A lone cysteine sat among the tyrosines and charged side chains of the binding site on this target, an isochorismatase-like domain-containing protein. Against that surface, built mostly of loops and helices, lay a helical minibinder of 64 residues. All structures and binding effects described here were computed, and none was measured.

Target sequence: MQQQALVVIDIQNDITKNYKAVIDNINTSIDWAVDKGIPVVYIRHENLSAGTRTFKTGTRGAELAPDLKIVSDHVFTKYKGNALTSEAFAAFIEQHGIDTFYITGADATACVKSTCYNLRKSDYTVSVLSDCITSYDLKKIDDMIAYYEGKGCTIIQSEDLSA

Starting binder sequence: QKLSDKERDEIQRLLMGDYIDIFVKSKDPGAKDKARQKILELLKANGELESMLEEDELEAVLSQ

Here is the predicted structure of the unmutated complex.
């Protein structure tokens, strides 16, 4: 039996402003997940590196973006690119037997890349919603989509969910 | 200072992405080594950039 989760990676106030181009598609995919009874998971990055001031614990920069739909209390903090390094997210996956992931968020070249790589390395089924992924460097998106596909991810768009 | 923390992070991510592409894709050993050294410099300046390298890529950067 397939157990699914929709994962929203790092859509926080300190993320690239390019997220605004995909936020409506992300919110549409959230609506789809709610309609299907699929849990929605929010991954929050926090920066522990000395000397930087972005994504810091307790700052507005680390809070989820205000235009992101929040439909669950499944909000898990990570300190590295790979979302599976969040012990709370890993526990959620085990507790609910999640084996199938729909991935949205940012950055396509960083946390999305690392999370997709590690999910596939663990043989999870992964679909990347290409119109729900963004980056500080939009020129890298096509190469990153090819990267995810080369790792065994399925590439879809948010409109494909309702087909 | 002109650049916000967010703007500085964006510039560093743009540079890191370009050096990773060279390191991964180039067939010129000299170009790869120069890119590797730039990646290491960027990692020292901003540890968050490690998220742009997978485990095997990071190992390759560190092992040379």
């Amino acid at each position: 039996m397939q157990q699914q989760a929709l994962v929203v990676i790092d859509i926080q106030n300190d993320i690239t402003k390019n997220y605004k181009a995909v936020i409506d598609n992300i919110n549409t995919s959230i609506d789809w997940a709610v309609d299907k009874g699929i849990p929605v998971v929010y991954i929050r990055h926090e920066n522990l590196s000395a000397g930087t001031r972005t994504f810091k614990t307790g700052t507005r920069g680390a809070e989820l973006a205000p235009d992101l739909k929040i439909v669950s209390d499944h909000v898990f903090t990570k300190y590295k690119g790979n979302a599976l390094t969040s012990e709370a997210f890993a526990a959620f996956i085990e507790q609910h037997g999640i084996d199938t992931f729909y991935i949205t968020g940012a950055d396509a070249t960083a946390c999305v890349k690392s999370t997709c790589y590690n999910l596939r390395k663990s043989d999870y089924t992964v679909s990347v919603l290409s119109d729900c992924i963004t980056s500080y460097d939009l020129k890298k998106i096509d190469d990153m989509i090819a990267y995810y596909e080369g790792k065994g991810c399925t590439i879809i768009q948010s409109e494909d969910l309702s087909a | 200072q002109k650049l916000s923390d967010k703007e500085r992070d964006e510039i560093q991510r743009l540079l890191m992405g370009d050096y990773i592409d060279i390191f991964v894709k180039s067939k010129d050993p000299g170009a790869k080594d120069k890119a590797r050294q730039k990646i290491l410099e960027l990692l020292k300046a901003n540890g968050e950039l490690e998220s742009m390298l997978e485990e095997d890529e990071l190992e390759a950067v560190l092992s040379q």

The binder's first helix ran past target R53, D14, Y136, K140 and D143. Its third helix met target H45, N47, T109 and A110, and the following loop and fourth helix reached target K113. Each trial made one replacement in the parent sequence, meaning the best design up to that point, and was judged against it.

## Trial 1: D9H

Binder D9, in the first helix, had no consistent contact with the target and was replaced by histidine. The variant came out behind in the prediction and was dropped. It could not be placed reliably on the target, and the contacts offered no explanation.

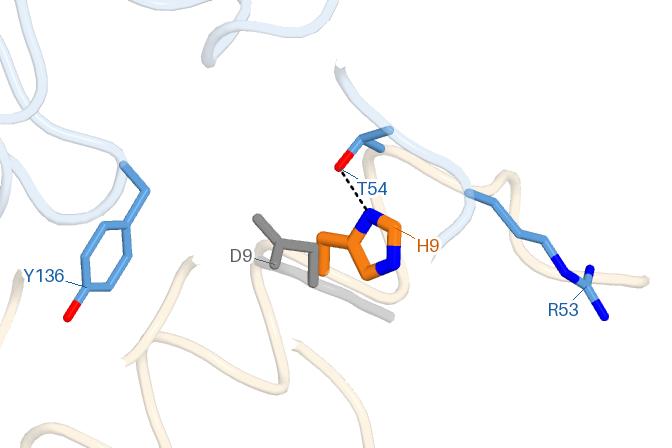
D9H near target R53, T54 and Y136, with the old side chain in gray, the new one in orange and target residues in blue. Here and below, any dashes link polar atoms that lie close in one sampled model; the text goes by what most predictions agree on, which may be fewer bonds.

## Trial 2: K6L

Leucine replaced binder K6, a first-helix lysine that rested against target D14 and hydrogen-bonded to the backbone of target I15. The replacement was predicted to be advantageous, and K6L entered the parent sequence. Leucine kept the contact with target D14 without the hydrogen bond, suggesting that nonpolar bulk served here at least as well as a long, charged side chain.

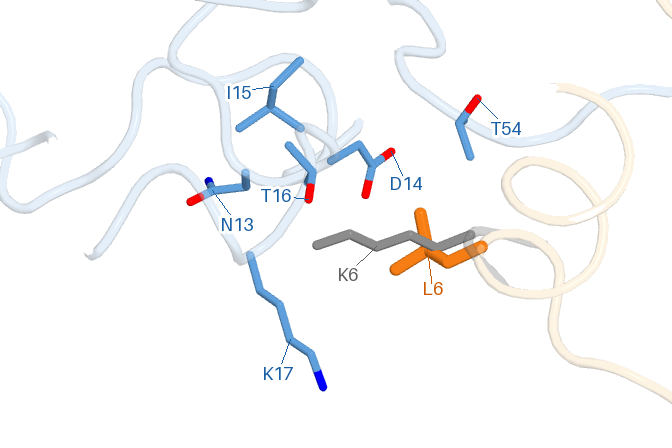
K6L with target N13, D14, I15, T16, K17 and T54.

## Trial 3: L53Q

Binder L53, in the loop after the third helix, only grazed target K113. With glutamine in its place, the design was far inferior by the score and had no dependable binding arrangement. So light a contact did not explain the result, although the leucine may have helped hold the binder's own fold together.

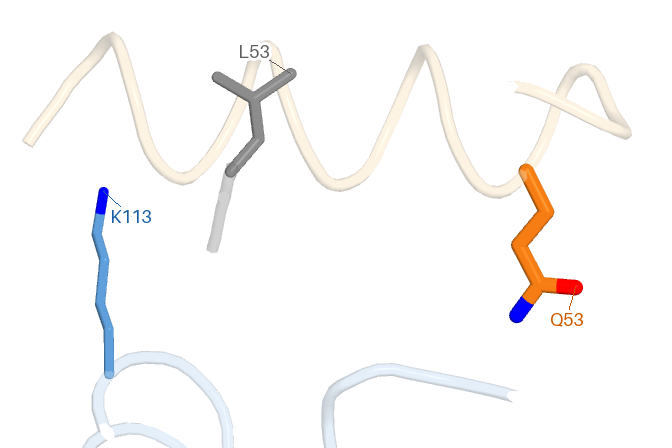
L53Q overlaid on the earlier design's pose, beside target K113.

## Trial 4: E48A

Alanine replaced binder E48 in the third helix. The glutamate lay against target H45 and N47, hydrogen-bonded to that histidine, and shared a backbone hydrogen bond with target S49. The change was expected to reduce affinity greatly, and the binder's position became uncertain. A methyl group probably could neither fill this polar niche nor replace the bond to the histidine.

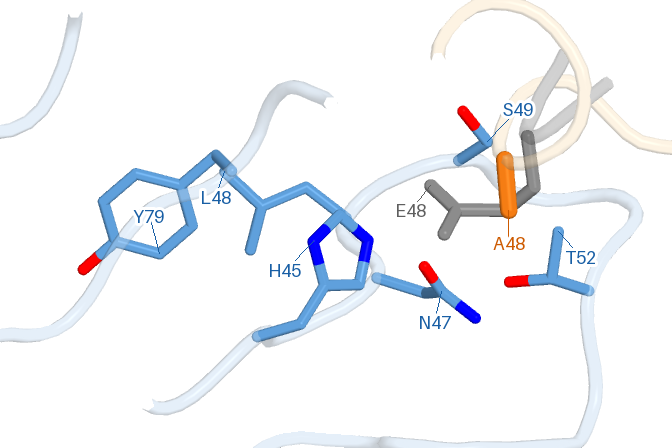
E48A among target H45, N47, L48, S49, T52 and Y79.

## Trial 5: G17T

Binder G17, in the first helix and just within reach of target Y136 and K140, became threonine. The prediction put this variant behind the parent sequence. Threonine hydrogen-bonded to target Y136 and pressed against K140, but the salt bridge from binder K25 to target D143 disappeared. Making room for a branched side chain may have shifted the helix at a net cost.

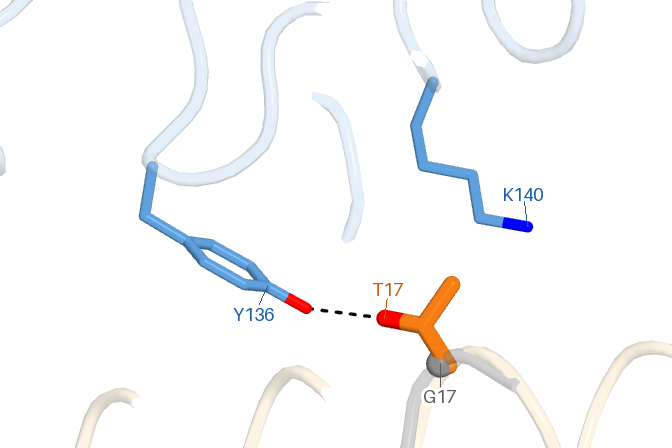
G17T beside target Y136 and K140.

## Trial 6: D5K

Near the start of the first helix, binder D5 lay against target R53 and formed a salt bridge with it. Reversing its charge with lysine was predicted to be severely damaging. No trustworthy model of the complex emerged, plausibly because an attraction to the arginine had become a repulsion.

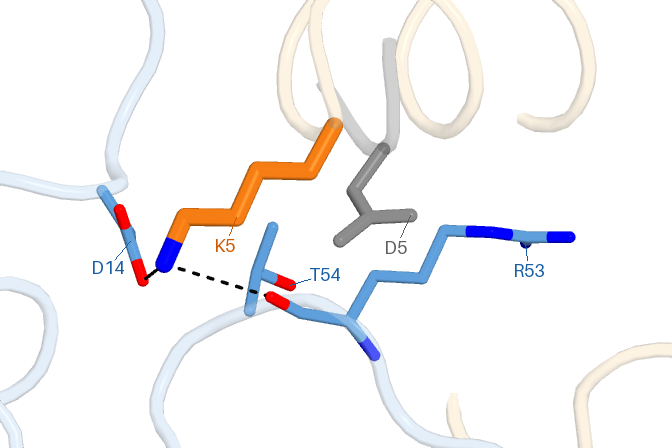
D5K with target D14, R53 and T54.

## Trial 7: A45G

Glycine replaced binder A45, a second-helix residue that brushed target T52. The two designs were about level by the score, so the parent sequence stayed unchanged. Glycine made no lasting target contact, while elsewhere binder E10 gained a salt bridge with target K17. The alanine's methyl group apparently contributed little, or the new pairing offset its loss.

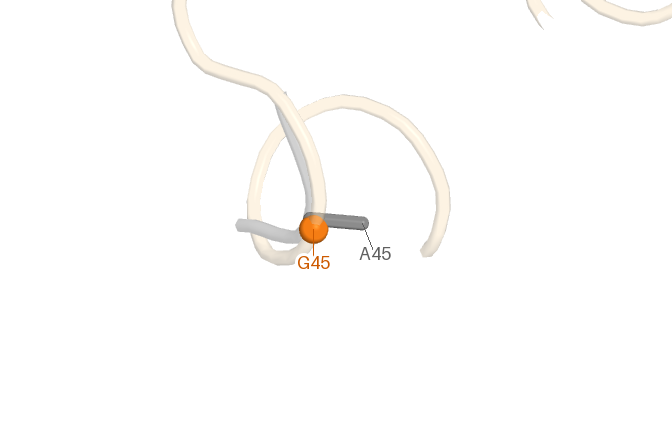
A45G, with no target residue close enough to be drawn.

## Trial 8: I20W

Binder I20, in the first helix, made marginal contact with target K113 and was enlarged to tryptophan. This design was inferior by the score. The ring found no stable partner on the target. Binder E54 gained contact with target S114 and a hydrogen bond to its backbone, but lost a salt bridge with target K151. Binder N46 also parted from target T52, and binder M52 from target A110, suggesting that the added bulk disturbed the wider fit.

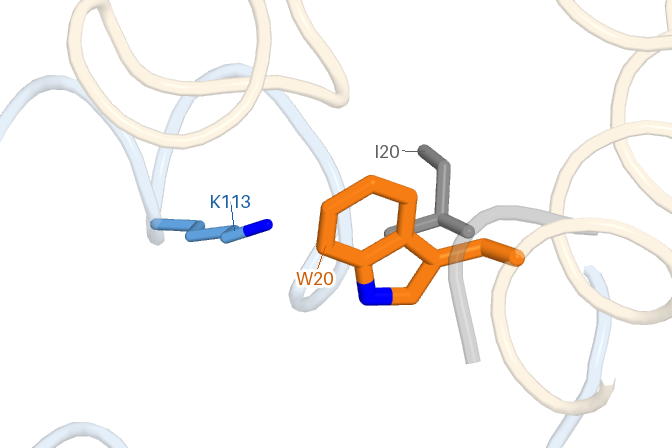
I20W near target K113.

## Trial 9: E48K

Lysine was placed at binder E48, the glutamate that engaged target H45, N47 and S49. The variant came out far behind in the prediction, without a well-defined position on the target. Since a long, positive side chain fared as poorly as alanine, this niche seemed to favor the carboxylate and its ability to accept hydrogen bonds.

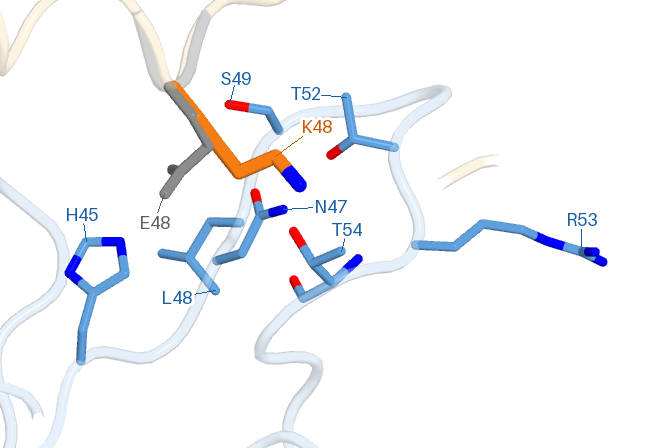
E48K overlaid on the earlier design's pose, with target H45, N47, L48, S49, T52, R53 and T54.

## Trial 10: M52L

Binder M52, in the third helix, nestled against target T109, A110 and Y136 and shared a backbone hydrogen bond with target K113. Exchanging it for leucine was expected to reduce affinity sharply, and the modelled complex became unreliable. Leucine is also hydrophobic, but it is shorter and branched, so methionine's reach and flexibility probably mattered.

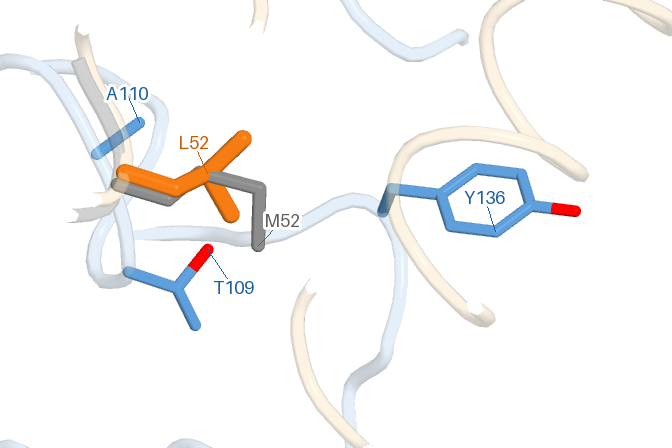
M52L with target T109, A110 and Y136.

## Trial 11: R13M

Methionine replaced binder R13, a first-helix arginine that leaned on target Y136 and was linked to it by a backbone hydrogen bond. The change was predicted to be tolerated, with no clear gain, and was not carried forward. Methionine touched target D107 and Y136, and binder D9 gained a hydrogen bond to target T54. A long side chain beside the tyrosine seemed sufficient, with or without charge.

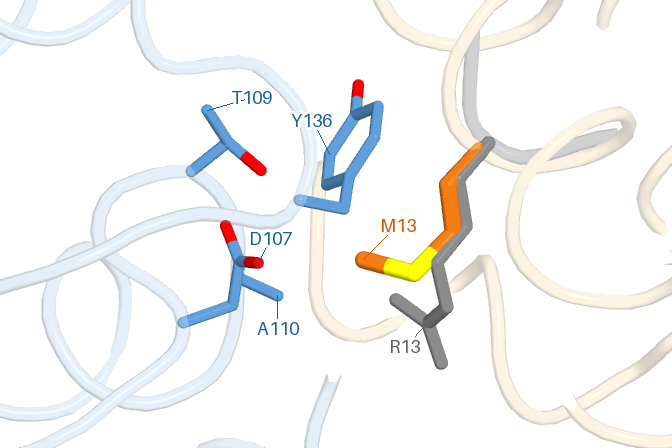
R13M among target D107, T109, A110 and Y136.

## Trial 12: M52Q

Binder M52, seated on target T109, A110 and Y136, was changed to glutamine. By the score, the result was far inferior, and no convincing placement was found. Glutamine is unbranched and similar in length to methionine, but ends in a polar amide. Together with M52L, this suggested a need for both the shape and the nonpolar character of methionine.

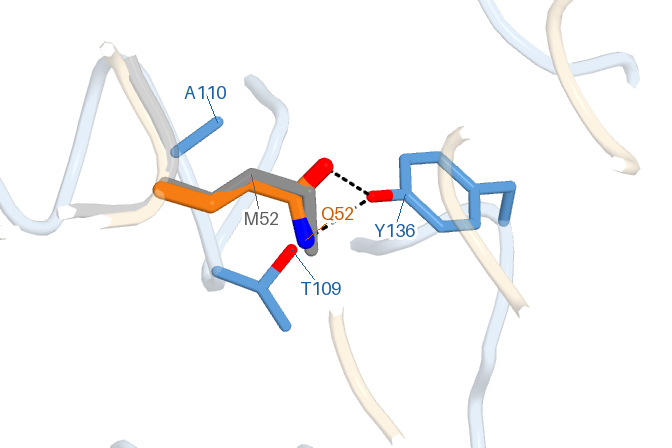
M52Q beside target T109, A110 and Y136.

## Trial 13: L53D

Aspartate replaced binder L53, the loop leucine at the edge of contact with target K113. This was predicted to be highly damaging, and it left the binding arrangement unresolved despite the nearby positive charge. Both polar replacements had now fared badly, consistent with a structural role for the leucine that its target contacts did not reveal.

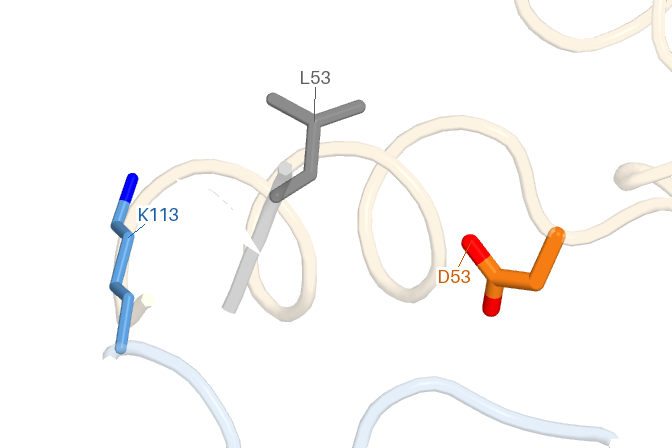
L53D overlaid on the earlier design's pose, near target K113.

## Trial 14: D5Q

Binder D5, the salt-bridge partner of target R53, became neutral glutamine. The design fell far behind in the prediction and could not be positioned with confidence. Repulsion alone therefore seemed an incomplete explanation for D5K. Both replacements removed the negative charge facing the arginine, which was the likelier common cause.

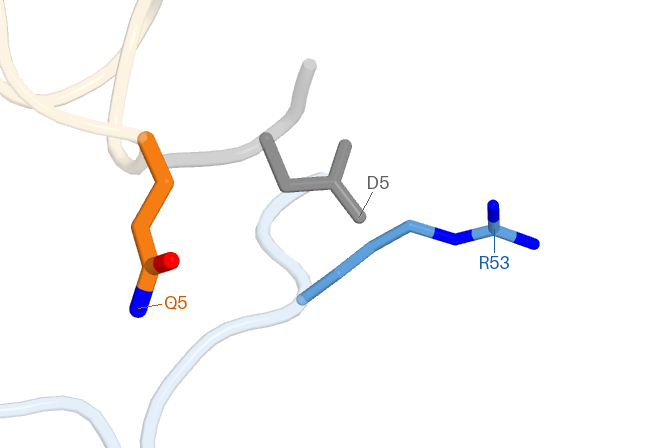
D5Q overlaid on the earlier design's pose, beside target R53.

## Trial 15: E10Y

Tyrosine replaced binder E10, a first-helix glutamate in faint contact with target T16 and Y136. Affinity was expected to fall steeply, and the binder had no reliable placement. The old contacts were too slight to explain this, though the ring may have been too bulky for the space.

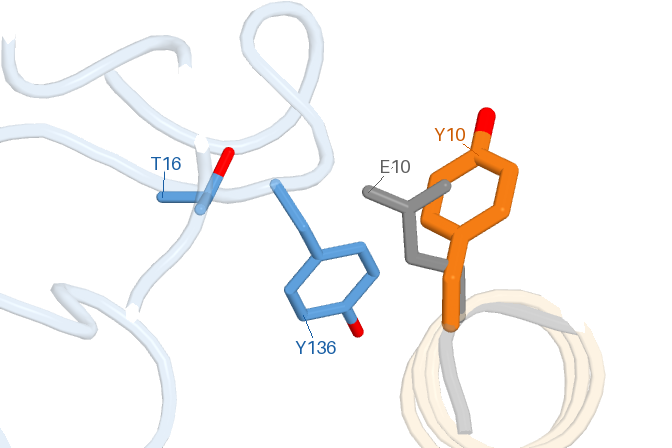
E10Y overlaid on the earlier design's pose, with target T16 and Y136.

## Trial 16: E54V

Valine replaced binder E54, in the loop between the third and fourth helices. In the parent sequence, this glutamate lay against target Y117, hydrogen-bonded to target Y147 and formed a salt bridge with target K151. The variant came out far ahead in the prediction, and E54V joined K6L in the parent sequence.

Valine gave up the polar bonds and settled against target K113 and Y117. A compact hydrophobic group probably suited the lysine's hydrocarbon stem and the tyrosine's ring, while avoiding the cost of stripping water from a carboxylate.

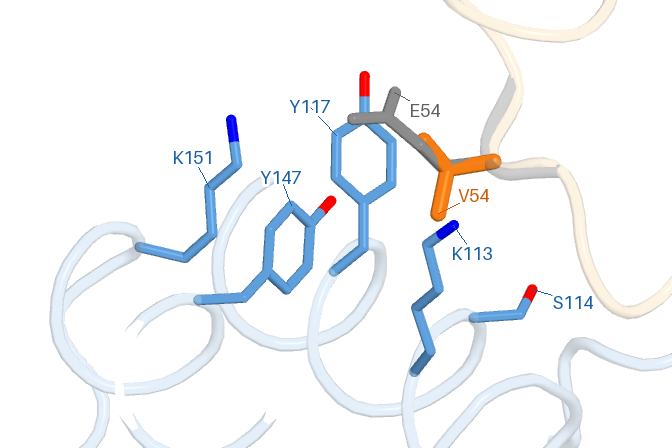
E54V among target K113, S114, Y117, Y147 and K151.

## Trial 17: G47P

Binder G47, at the start of the third helix, skimmed target S49 and was replaced by proline. The prediction was essentially unchanged, and the glycine was retained. Proline touched target S49 just as lightly, while binder E48 lost its packing against target H45 and its backbone hydrogen bond with S49. Proline often fits the start of a helix, and its rigidity may have balanced those losses.

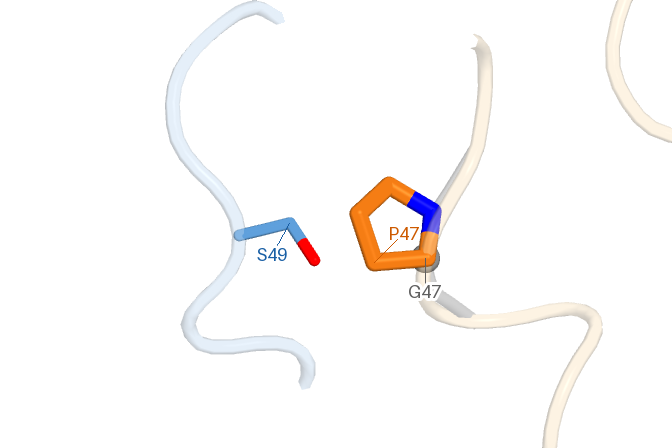
G47P beside target S49.

## The resulting design and the target's preferences

The best design carried K6L and E54V. It was far superior to the starting binder by the score, and its interface was predicted with confidence.

Final binder sequence: QKLSDLERDEIQRLLMGDYIDIFVKSKDPGAKDKARQKILELLKANGELESMLVEDELEAVLSQ

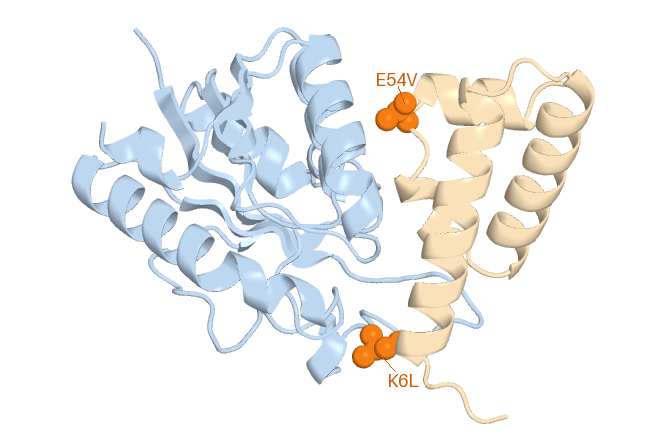
The whole final complex, with the target in pale blue, the binder in pale orange and the side chains from K6L and E54V as orange spheres.

The predictions favored acidic side chains at two polar sites: binder D5 facing target R53, and binder E48 beside target H45 and N47. They also favored methionine at binder position 52, against target T109 and A110, where neither leucine nor glutamine could substitute. Aliphatic residues were preferred over the original charged ones at binder position 6, with leucine against target D14 and T54, and at position 54, with valine against target K113 and Y117.

Beside target Y136, binder position 13 accepted either arginine or methionine. The final model also held salt bridges from binder D18 and D21 to target K140, binder K25 to target D143, and binder E57 to target K113, although no trial replaced these residues.

On the binder, the predictions argued against removing the acids at positions 5 and 48, making L53 polar, putting histidine at position 9, or adding bulk at positions 10, 17 and 20, even though several of these residues hardly met the target. Overall, they favored a binder that kept its acidic anchors and its methionine, with leucine at position 6 and valine at position 54 supplying close nonpolar contact.